The target was a YhcH/YjgK/YiaL family protein from Desulfovibrio, or possibly a single domain of it. Its site combined stretches of β-strand with neighbouring loops, and the binder was a nanobody (VHH) of 124 residues. All structures and binding outcomes described here were computational predictions, and none was measured in an assay.

Target sequence: MILDRLENWSRYFSSPLMDQVRACLAGLGPDSALGERPIQDRDAWVNVFEGRLRPLDQALFEAHRIYADVQVVLAGQDSCGWAPLAGLVPQGEYDPAKDVAFFQLPSSPPDFFTLQPGLFAVFFPDDGHLPQIGGPGTVLKAVAKIRVDLLK

Starting nanobody: QVQLVESGGGLVQAGGSLRLSCAASERNDDINLMGWFRQAPGKEREFVAAITMTRGRTDYADSVKGRFTISRDNNKNTISLQMNSLKPEDTAVYYCAALFGDGSPRNEDDYDHWGQGTQVTVSS

Here is the predicted structure of the unmutated complex.
């Protein structure tokens, strides 16, 4: 996974597609409208949504196979858990329509970080992630979906 | 189980107004967002508008922006859609929907519960 400041984006990405993703994310703020912003067909898009924070015991780890996540907080903060996918136990089956699989919480506590405005996180397919832990409350987020084979 | 009940549909002349309402059958503090979709005869269902049940943030389809206003009542599991300057192309069945997760407001597959629909007919 990646966690860094948006200003350091070019340490990780240098393609024209990822330049467009960065430009979209950089233009978003706490007053941004909800909804999808297309970048390139089904190769990349950005969705702005208001997420509900949830207690740890009501959450499952998730991972994706086709798309990588780039997650940015626009307002509030997101306590997000991370674990390597190889160590997680599946719960249910992969949903190809939503590109998501869920995993049980491990018996030992996962690693956590706080995603705040000005930061970005990237979750690759082998990154189990556990976003929006805490609450009660909300967070305004932007999530870019980029086909993992185009993530350059 | 949440059930959604739409009301307020009907027949109206072009340029007129209607107000739709949608109520959840029971309170559910886990509803993150509620929205409206519509389906005209022979067409696919399309997004109209959505509102978050927590802070009241909104999203509108371009075709309705500036004409339609989604709102929530003091009861956070009830929403309304004020439809002004109605056109014949707004004729459709309007569906209320509720989304519990972090899905996109515009993606109908992300919504968990749907109402039965209410007919809106705009005559020219």
């Amino acid at each position: 996974m990646i966690l860094d400041r948006l200003e350091n984006w070019s340490r990780y990405f240098s393609s024209p597609l990822m330049d467009q993703v960065r430009a979209c994310l950089a233009g978003l703020g706490p007053d941004s409208a909800l909804g999808e912003r297309p970048i390139q067909d089904r190769d990349a898009w950005v969705n702005v949504f208001e997420g509900r924070l949830r207690p740890l015991d009501q959450a499952l780890f998730e991972a994706h196979r086709i798309y990588a996540d780039v997650q940015v907080v626009l307002a509030g903060q997101d306590s997000c858990g991370w674990a390597p996918l190889a160590g997680l136990v599946p719960q249910g089956e992969y949903d190809p329509a939503k590109d998501v699989a869920f995993f049980q919480l491990p018996s030992s506590p996962p690693d956590f970080f706080t995603l705040q405005p000005g930061l970005f996180a990237v979750f690759f397919p082998d990154d189990g992630h556990l976003p929006q832990i805490g609450g009660p409350g909300t967070v305004l987020k932007a999530v870019a979906k980029i086909r993992v084979d185009l993530l350059k | 189980q949440v059930q959604l009940v739409e009301s307020g549909g009907g027949l109206v002349q072009a340029g007129g107004s209607l107000r739709l309402s949608c109520a959840a059958s029971e309170r559910n503090d886990d509803i993150n967002l509620m929205g409206w979709f519509r389906q005209a005869p022979g067409k696919e269902r399309e997004f109209v508008a959505a509102i978050t049940m927590t802070r009241g943030r909104t999203d509108y389809a371009d075709s309705v922006k500036g004409r339609f206003t989604i709102s929530r009542d003091n009861n956070k599991n009830t929403i309304s859609l004020q439809m002004n300057s109605l056109k014949p192309e707004d004729t459709a069945v309007y569906y209320c929907a509720a989304l519990f997760g972090d899905g996109s407001p515009r993606n109908e597959d992300d919504y968990d519960h749907w109402g039965q629909g209410t007919q809106v007919t705009v005559s020219s």

On the target, the site comprised strand residues E36, N47, F49 to R52 and T138, and loop residues P30 to G35, Q132 and G137. Nanobody positions were numbered sequentially along the chain, without an antibody numbering scheme. Each candidate was built from, and compared with, the best design so far, termed the incumbent. The starting nanobody could not be placed reliably on the target.

## P105V in CDR3

The P105V candidate was predicted to bind far better than the starting design. A defined complex emerged, with V105 resting against target L34. Valine offers a branched nonpolar surface suited to leucine, and removing proline also frees the backbone, so either effect may have contributed. This candidate became the incumbent.

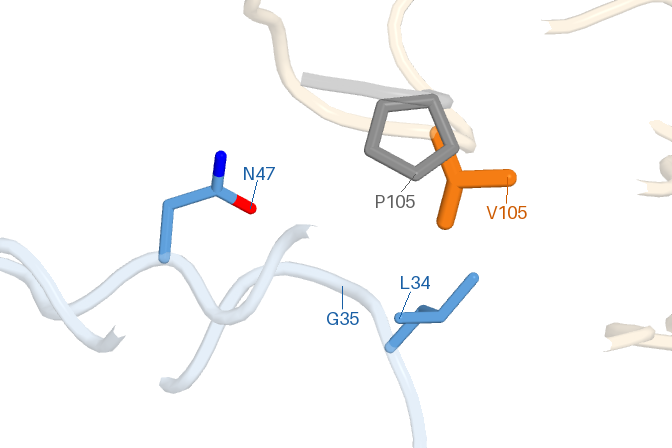
P105V beside target L34, G35 and N47, with the old side chain in gray, the new one in orange and target residues in blue. Here and below, any dashes link polar atoms that lie close in one sampled model; only those that persist from model to model count as bonds in the text.

## D29N in CDR1

Relative to the incumbent, D29N left the predicted association essentially unaltered. The backbone of D29 had formed a hydrogen bond to target R52, whereas N29 made no persistent contact. Neither that bond nor the negative charge appeared essential, and the incumbent was retained.

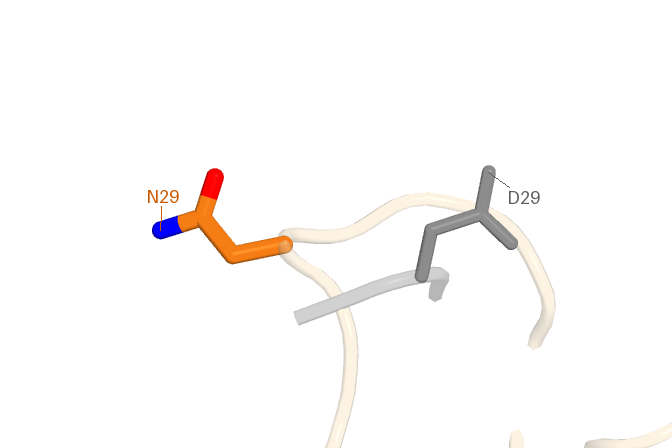
D29N, with the old binder overlaid on the new pose and no target residue near enough to be drawn.

## T54I in CDR2 and G103F in CDR3

With T54I and G103F together, the modelled interaction was strongly disfavoured. T54 had hydrogen-bonded to target E50 and lain against T138, while the G103 backbone had bonded to target N47. The candidate had no reliable binding mode and was discarded. Loss of the hydroxyl or crowding by the new ring could have been responsible, but the effects were not separable.

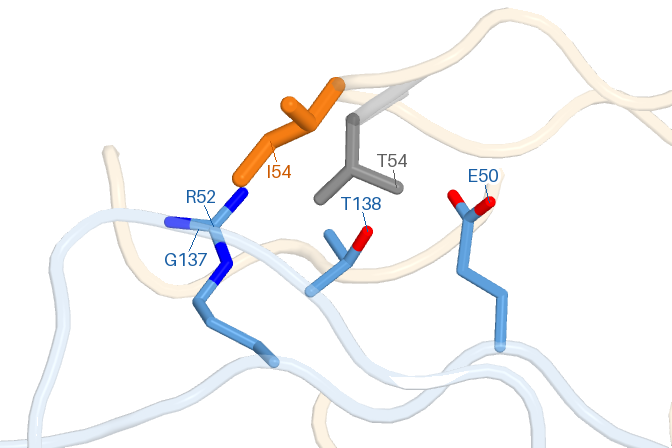
T54I with target E50, R52, G137 and T138.

## D30E in CDR1

When the binder took on D30E, its predicted engagement was preserved. Aspartate and glutamate each only grazed target R52, so the longer acid formed no salt bridge despite the complementary charge. D30 was kept.

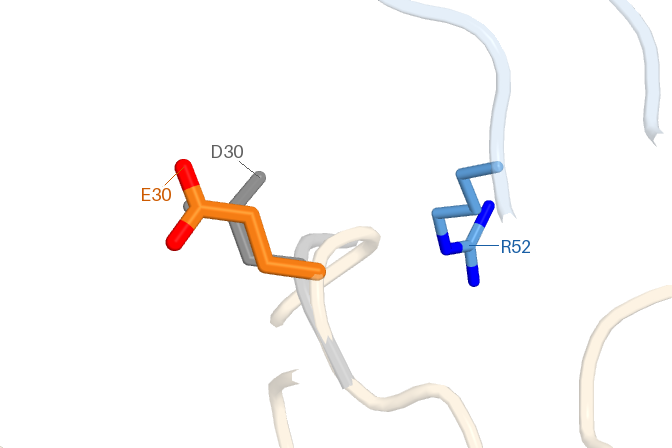
D30E beside target R52.

## D102H and D110P in CDR3

Swapping in D102H and D110P gave a far weaker predicted binder. D102 had lain against target F49 and hydrogen-bonded to Q132, whereas D110 had merely brushed target K98. No dependable complex remained, and neither substitution was kept. Histidine may have disturbed the closer contact, although proline could also have distorted the loop.

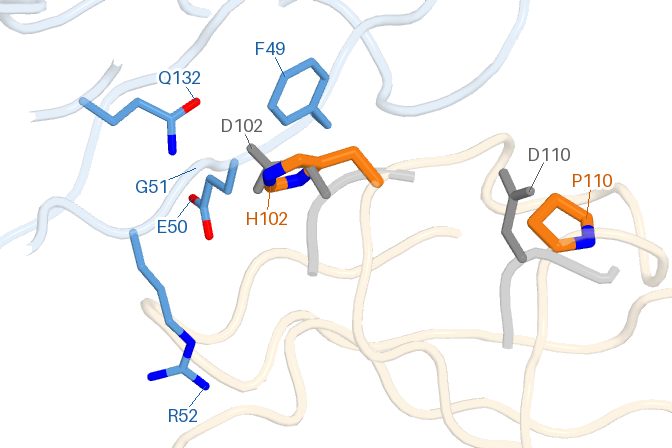
D102H and D110P, with target F49, E50, G51, R52 and Q132.

## D59Y in CDR2

The D59Y candidate was expected to bind far worse than the incumbent. D59 had made only marginal contact with target L34, yet with tyrosine the nanobody could no longer be positioned with confidence. The large ring may have been hard to accommodate, though the original contact gave little warning of this. Aspartate was retained.

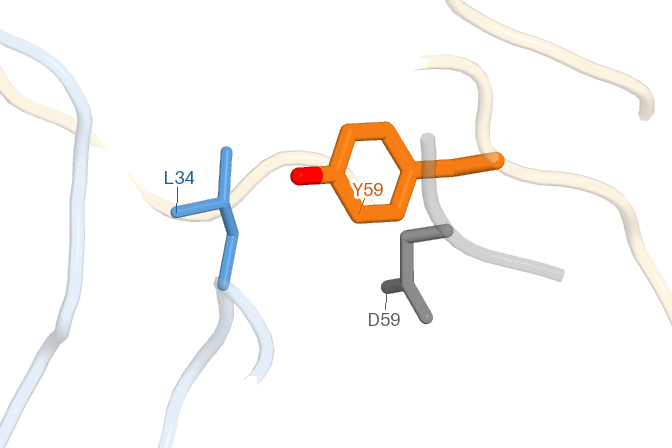
D59Y beside target L34.

## I31F in CDR1 and V105I in CDR3

Compared with the incumbent, I31F and V105I together strengthened the predicted association. F31 kept the backbone hydrogen bond that I31 had made to target R52, and I105, like valine, lay against target L34. Elsewhere, binder D29 lost its backbone bond to R52, and binder R57 no longer rested on target E50.

The extra carbon of isoleucine may have covered L34 more fully, or phenylalanine may have helped to shape CDR1. Neither could be credited alone, and both were carried forward.

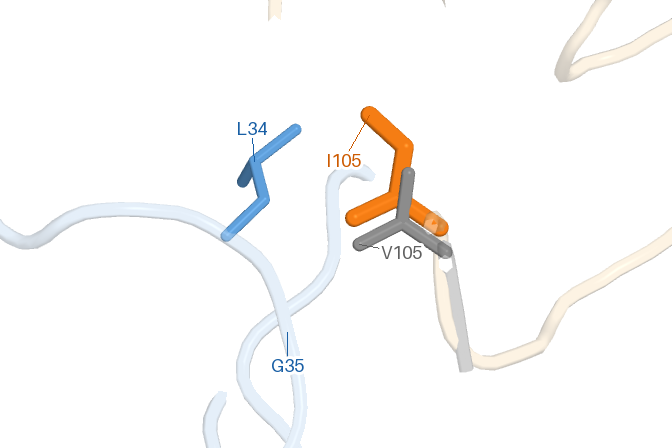
V105I beside target L34 and G35.

## D102K and D112E in CDR3

Under D102K and D112E, the computed interaction was heavily disfavoured. K102 still lay against target F49 and formed a salt bridge with target E62, but it lost the hydrogen bond to Q132 and approached the like-charged target K141. E112 preserved the salt bridge that D112 had made with target K98. Binder R57 regained contact with E50, while binder N32 lost a hydrogen bond to R52.

The charge reversal was the more plausible cause, although it was not tested alone. The pair was rejected.

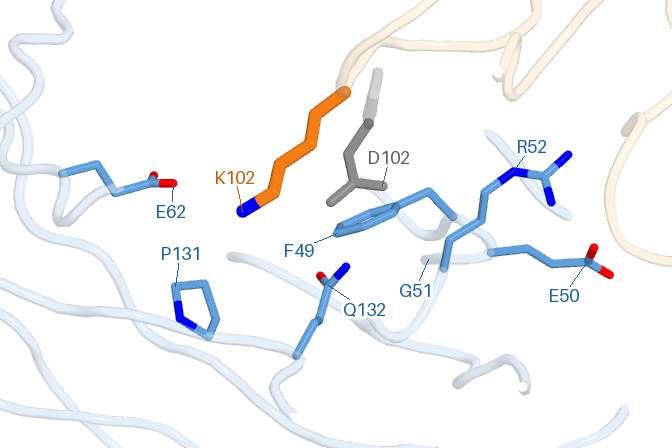
D102K among target F49, E50, G51, R52, E62, P131 and Q132.

## D59I in CDR2

With D59I, predicted engagement was severely impaired. Isoleucine made real contact with target L34, which aspartate had only skimmed. Binder D30 also settled against R52, R57 settled against E50, and D102 gained a backbone bond to N47. However, the hydrogen bonds from binder N32 to R52 and from D102 to Q132 disappeared. A locally attractive hydrophobic contact may thus have displaced the loops, and it was not kept.

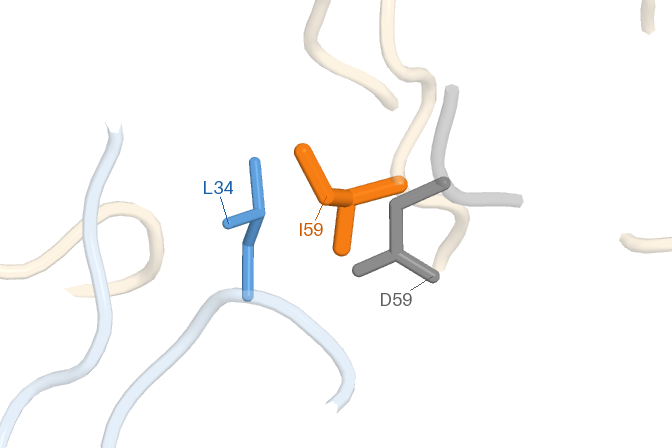
D59I beside target L34.

## T54D in CDR2

Introducing T54D made the nanobody a stronger predicted binder. T54 had hydrogen-bonded to target E50 and touched E50, R52 and T138. D54 instead bonded to both the backbone and the side chain of T138 while remaining packed against it. A carboxylate can accept hydrogen bonds from an amide NH and a hydroxyl, which apparently outweighed its proximity to the negative E50.

The surrounding contacts also shifted. The backbone bond to target R52 passed from binder F31 to D30, N32 exchanged its bond to R52 for one to the E50 backbone, and R57 came to rest on E50. Binder R55 lost its backbone bond to E50. This candidate became the incumbent.

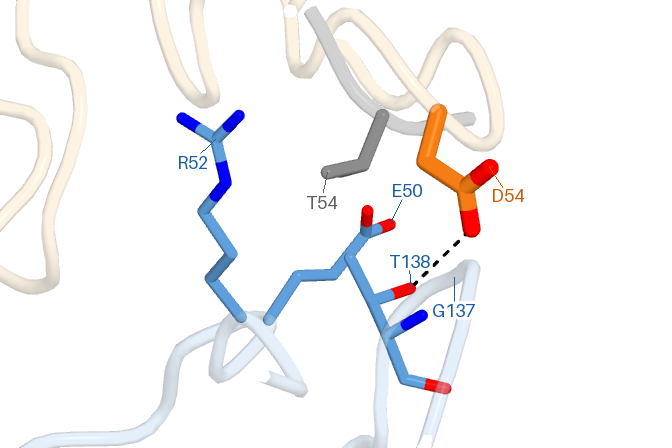
T54D with target E50, R52, G137 and T138.

## S104G in CDR3

The S104G candidate was predicted to bind less well. Serine had sat against target E36, whereas glycine lost that contact and only grazed target N47. Removing the side chain probably cost a close fit and may have loosened the loop, so S104 was retained.

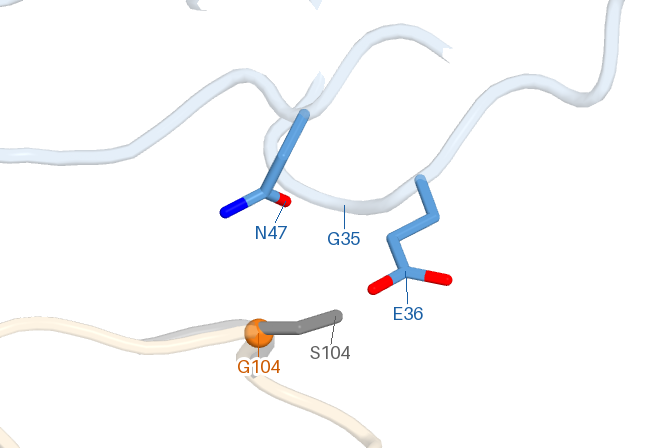
S104G near target G35, E36 and N47.

## R57F in CDR2

Against the incumbent, R57F greatly weakened the modelled association. Arginine had hydrogen-bonded to the backbone of target P30 and S32 while lying along L34 and E50. Phenylalanine kept the packing but could not donate those bonds. Although binder R55 gained a salt bridge and a backbone bond with E50, these apparently did not compensate for releasing the target loop. R57 was kept.

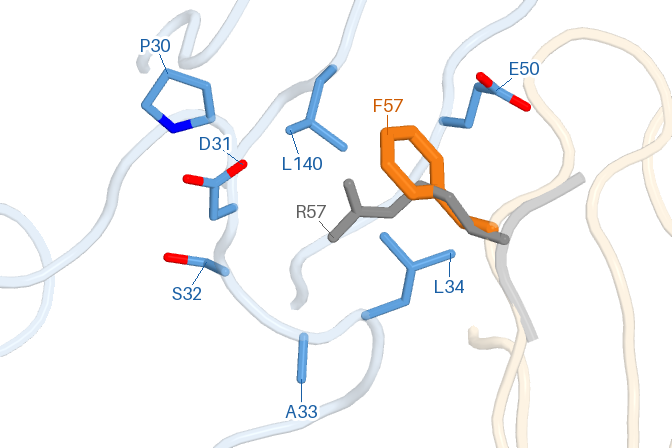
R57F with target P30 to L34, E50 and L140.

## F100M in CDR3

Under F100M, the predicted interaction was largely unaffected. Both residues hydrogen-bonded to target R52 through the backbone, which plausibly explained why a flexible nonpolar side chain could replace the ring. The incumbent remained in place.

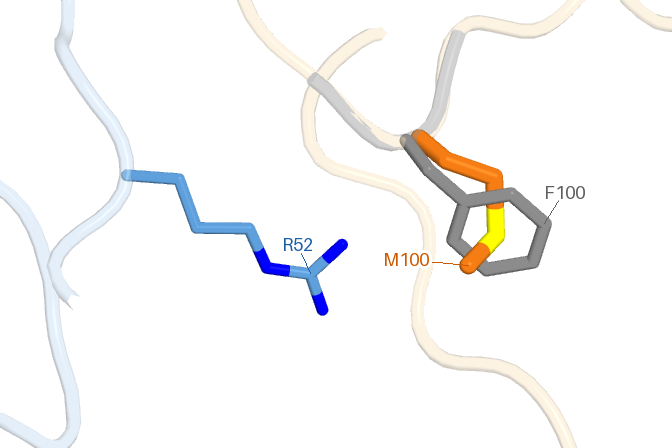
F100M beside target R52.

## S104L in CDR3

When the binder took on S104L, its expected engagement was greatly impaired. Leucine still contacted target E36, but binder R57 lost its packing on E50, while R55 gained a backbone bond to that residue. A bulky nonpolar group probably suited the acidic neighbour poorly. Together with the glycine result, this suggested a need for a small polar side chain, and serine stayed.

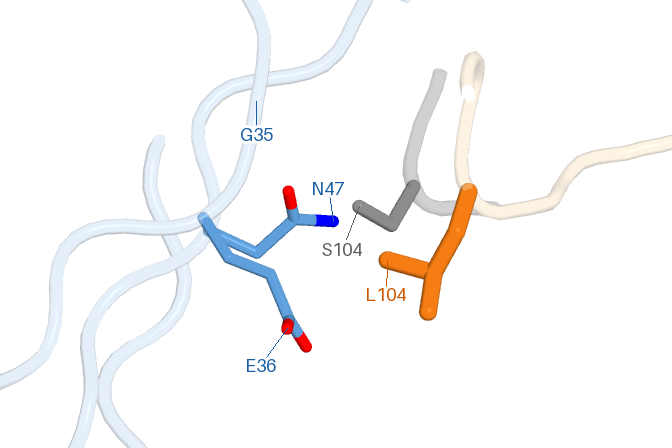
S104L near target G35, E36 and N47.

## D59V in CDR2

Swapping in D59V left an about equally good predicted binder, and it was not adopted. Valine, like aspartate, hardly reached target L34. Since tyrosine and isoleucine had fared badly, size seemed to matter more than charge here, although those substitutions had been made in earlier incumbents.

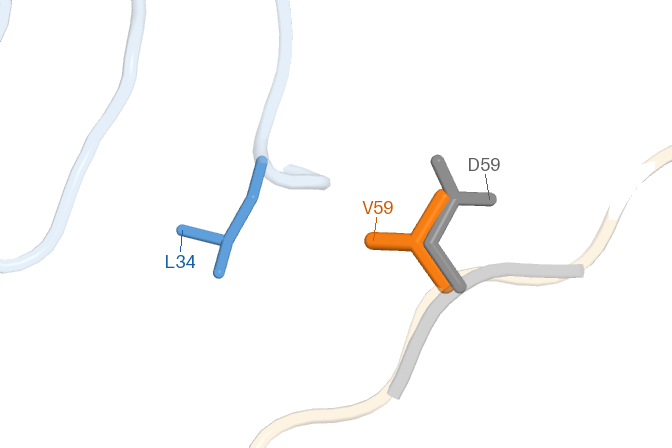
D59V beside target L34.

## D54T and R57N in CDR2

The candidate combining D54T and R57N was predicted to bind worse. T54 bonded to target E50 and touched R52 and T138, but lacked aspartate's hydrogen bonds to T138. N57 also bonded to E50, giving up arginine's contacts with P30, S32 and L34.

Elsewhere, binder F31 and N32 gained bonds to R52, and D112 formed a salt bridge with K98. Binder D30 and F100 lost their backbone bonds to R52, and N32 its bond to the E50 backbone. Reversing a beneficial substitution could itself have explained the decline, so the share of R57N was uncertain. Neither was kept.

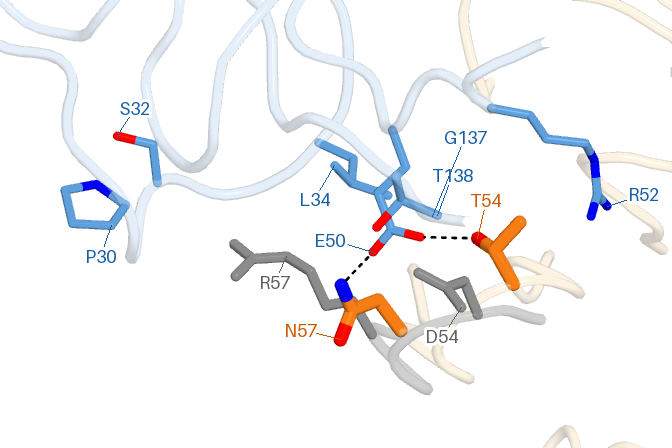
R57N and D54T with target P30, S32, L34, E50, R52, G137 and T138.

## T52R and D54T in CDR2

Relative to the incumbent, T52R with D54T sharply weakened the predicted association. Binder T52 had packed against and hydrogen-bonded to target E50, and D54 had held T138. The candidate could not be placed reliably and was rejected. Because threonine at position 54 had supported a defined complex before, suspicion fell on the arginine, which may have been too large despite a charge complementary to E50.

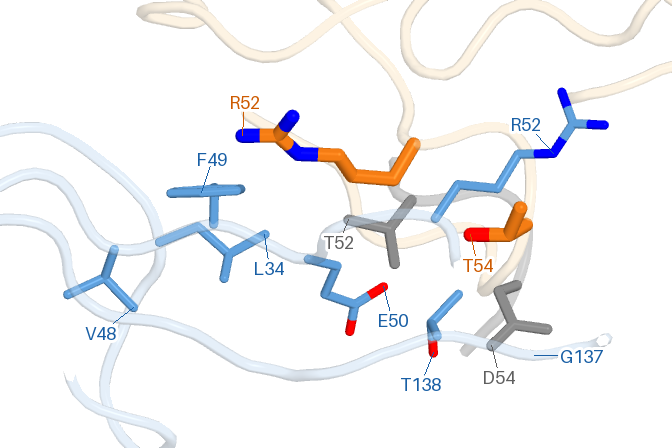
D54T and T52R with target L34, V48, F49, E50, R52, G137 and T138.

## D102S in CDR3

With D102S, the modelled interaction was strongly disfavoured. D102 had lain against target F49 and G51 and hydrogen-bonded to Q132 and the backbone of R52. Serine retained only the F49 contact, probably because its short hydroxyl side chain could not replace the carboxylate. This single substitution supported the importance of D102 suggested by the histidine and lysine candidates, and aspartate was retained.

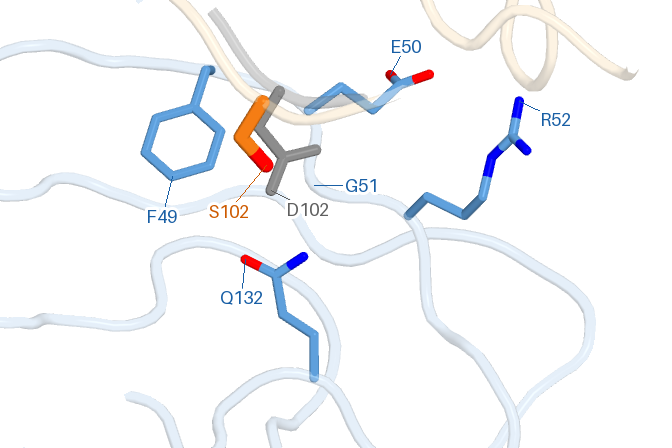
D102S with target F49, E50, G51, R52 and Q132.

## The resulting design and its interface

The best design overall was the T54D candidate, which differed from the start by I31F, T54D and P105I, the last reached by way of valine. It had a confidently modelled interface and was predicted to bind far better than the starting nanobody.

Final sequence: QVQLVESGGGLVQAGGSLRLSCAASERNDDFNLMGWFRQAPGKEREFVAAITMDRGRTDYADSVKGRFTISRDNNKNTISLQMNSLKPEDTAVYYCAALFGDGSIRNEDDYDHWGQGTQVTVSS

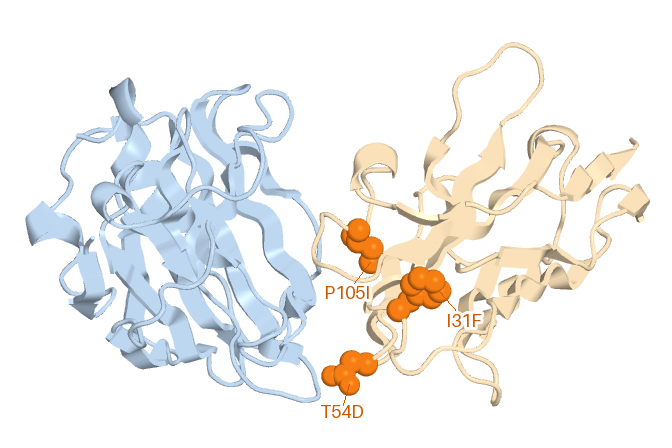
The final complex, with the target in pale blue, the binder in pale orange and side chains that differ from the start as orange spheres.

The predictions favoured a binder that met the target strand from F49 to R52 with precise polar contacts and gripped it on either side. In CDR3, they favoured aspartate at 102 for Q132 and the R52 backbone, a small serine at 104 against E36, and a branched aliphatic residue at 105 against L34. In CDR2, they favoured aspartate at 54 for T138, arginine at 57 for the backbone of P30 and S32, and, less certainly, a compact threonine at 52 for E50. Binder N32 and R55 added contacts but were never varied, while positions 30 and 100 reached target R52 through their backbones and tolerated conservative changes.

The predictions disfavoured side chains larger than valine at 59, glycine or leucine at 104, an aromatic ring at 57 and loss of the carboxylate at 102. New salt bridges or hydrophobic contacts did not rescue candidates that gave up the hydrogen bonds of binder R57 or D102.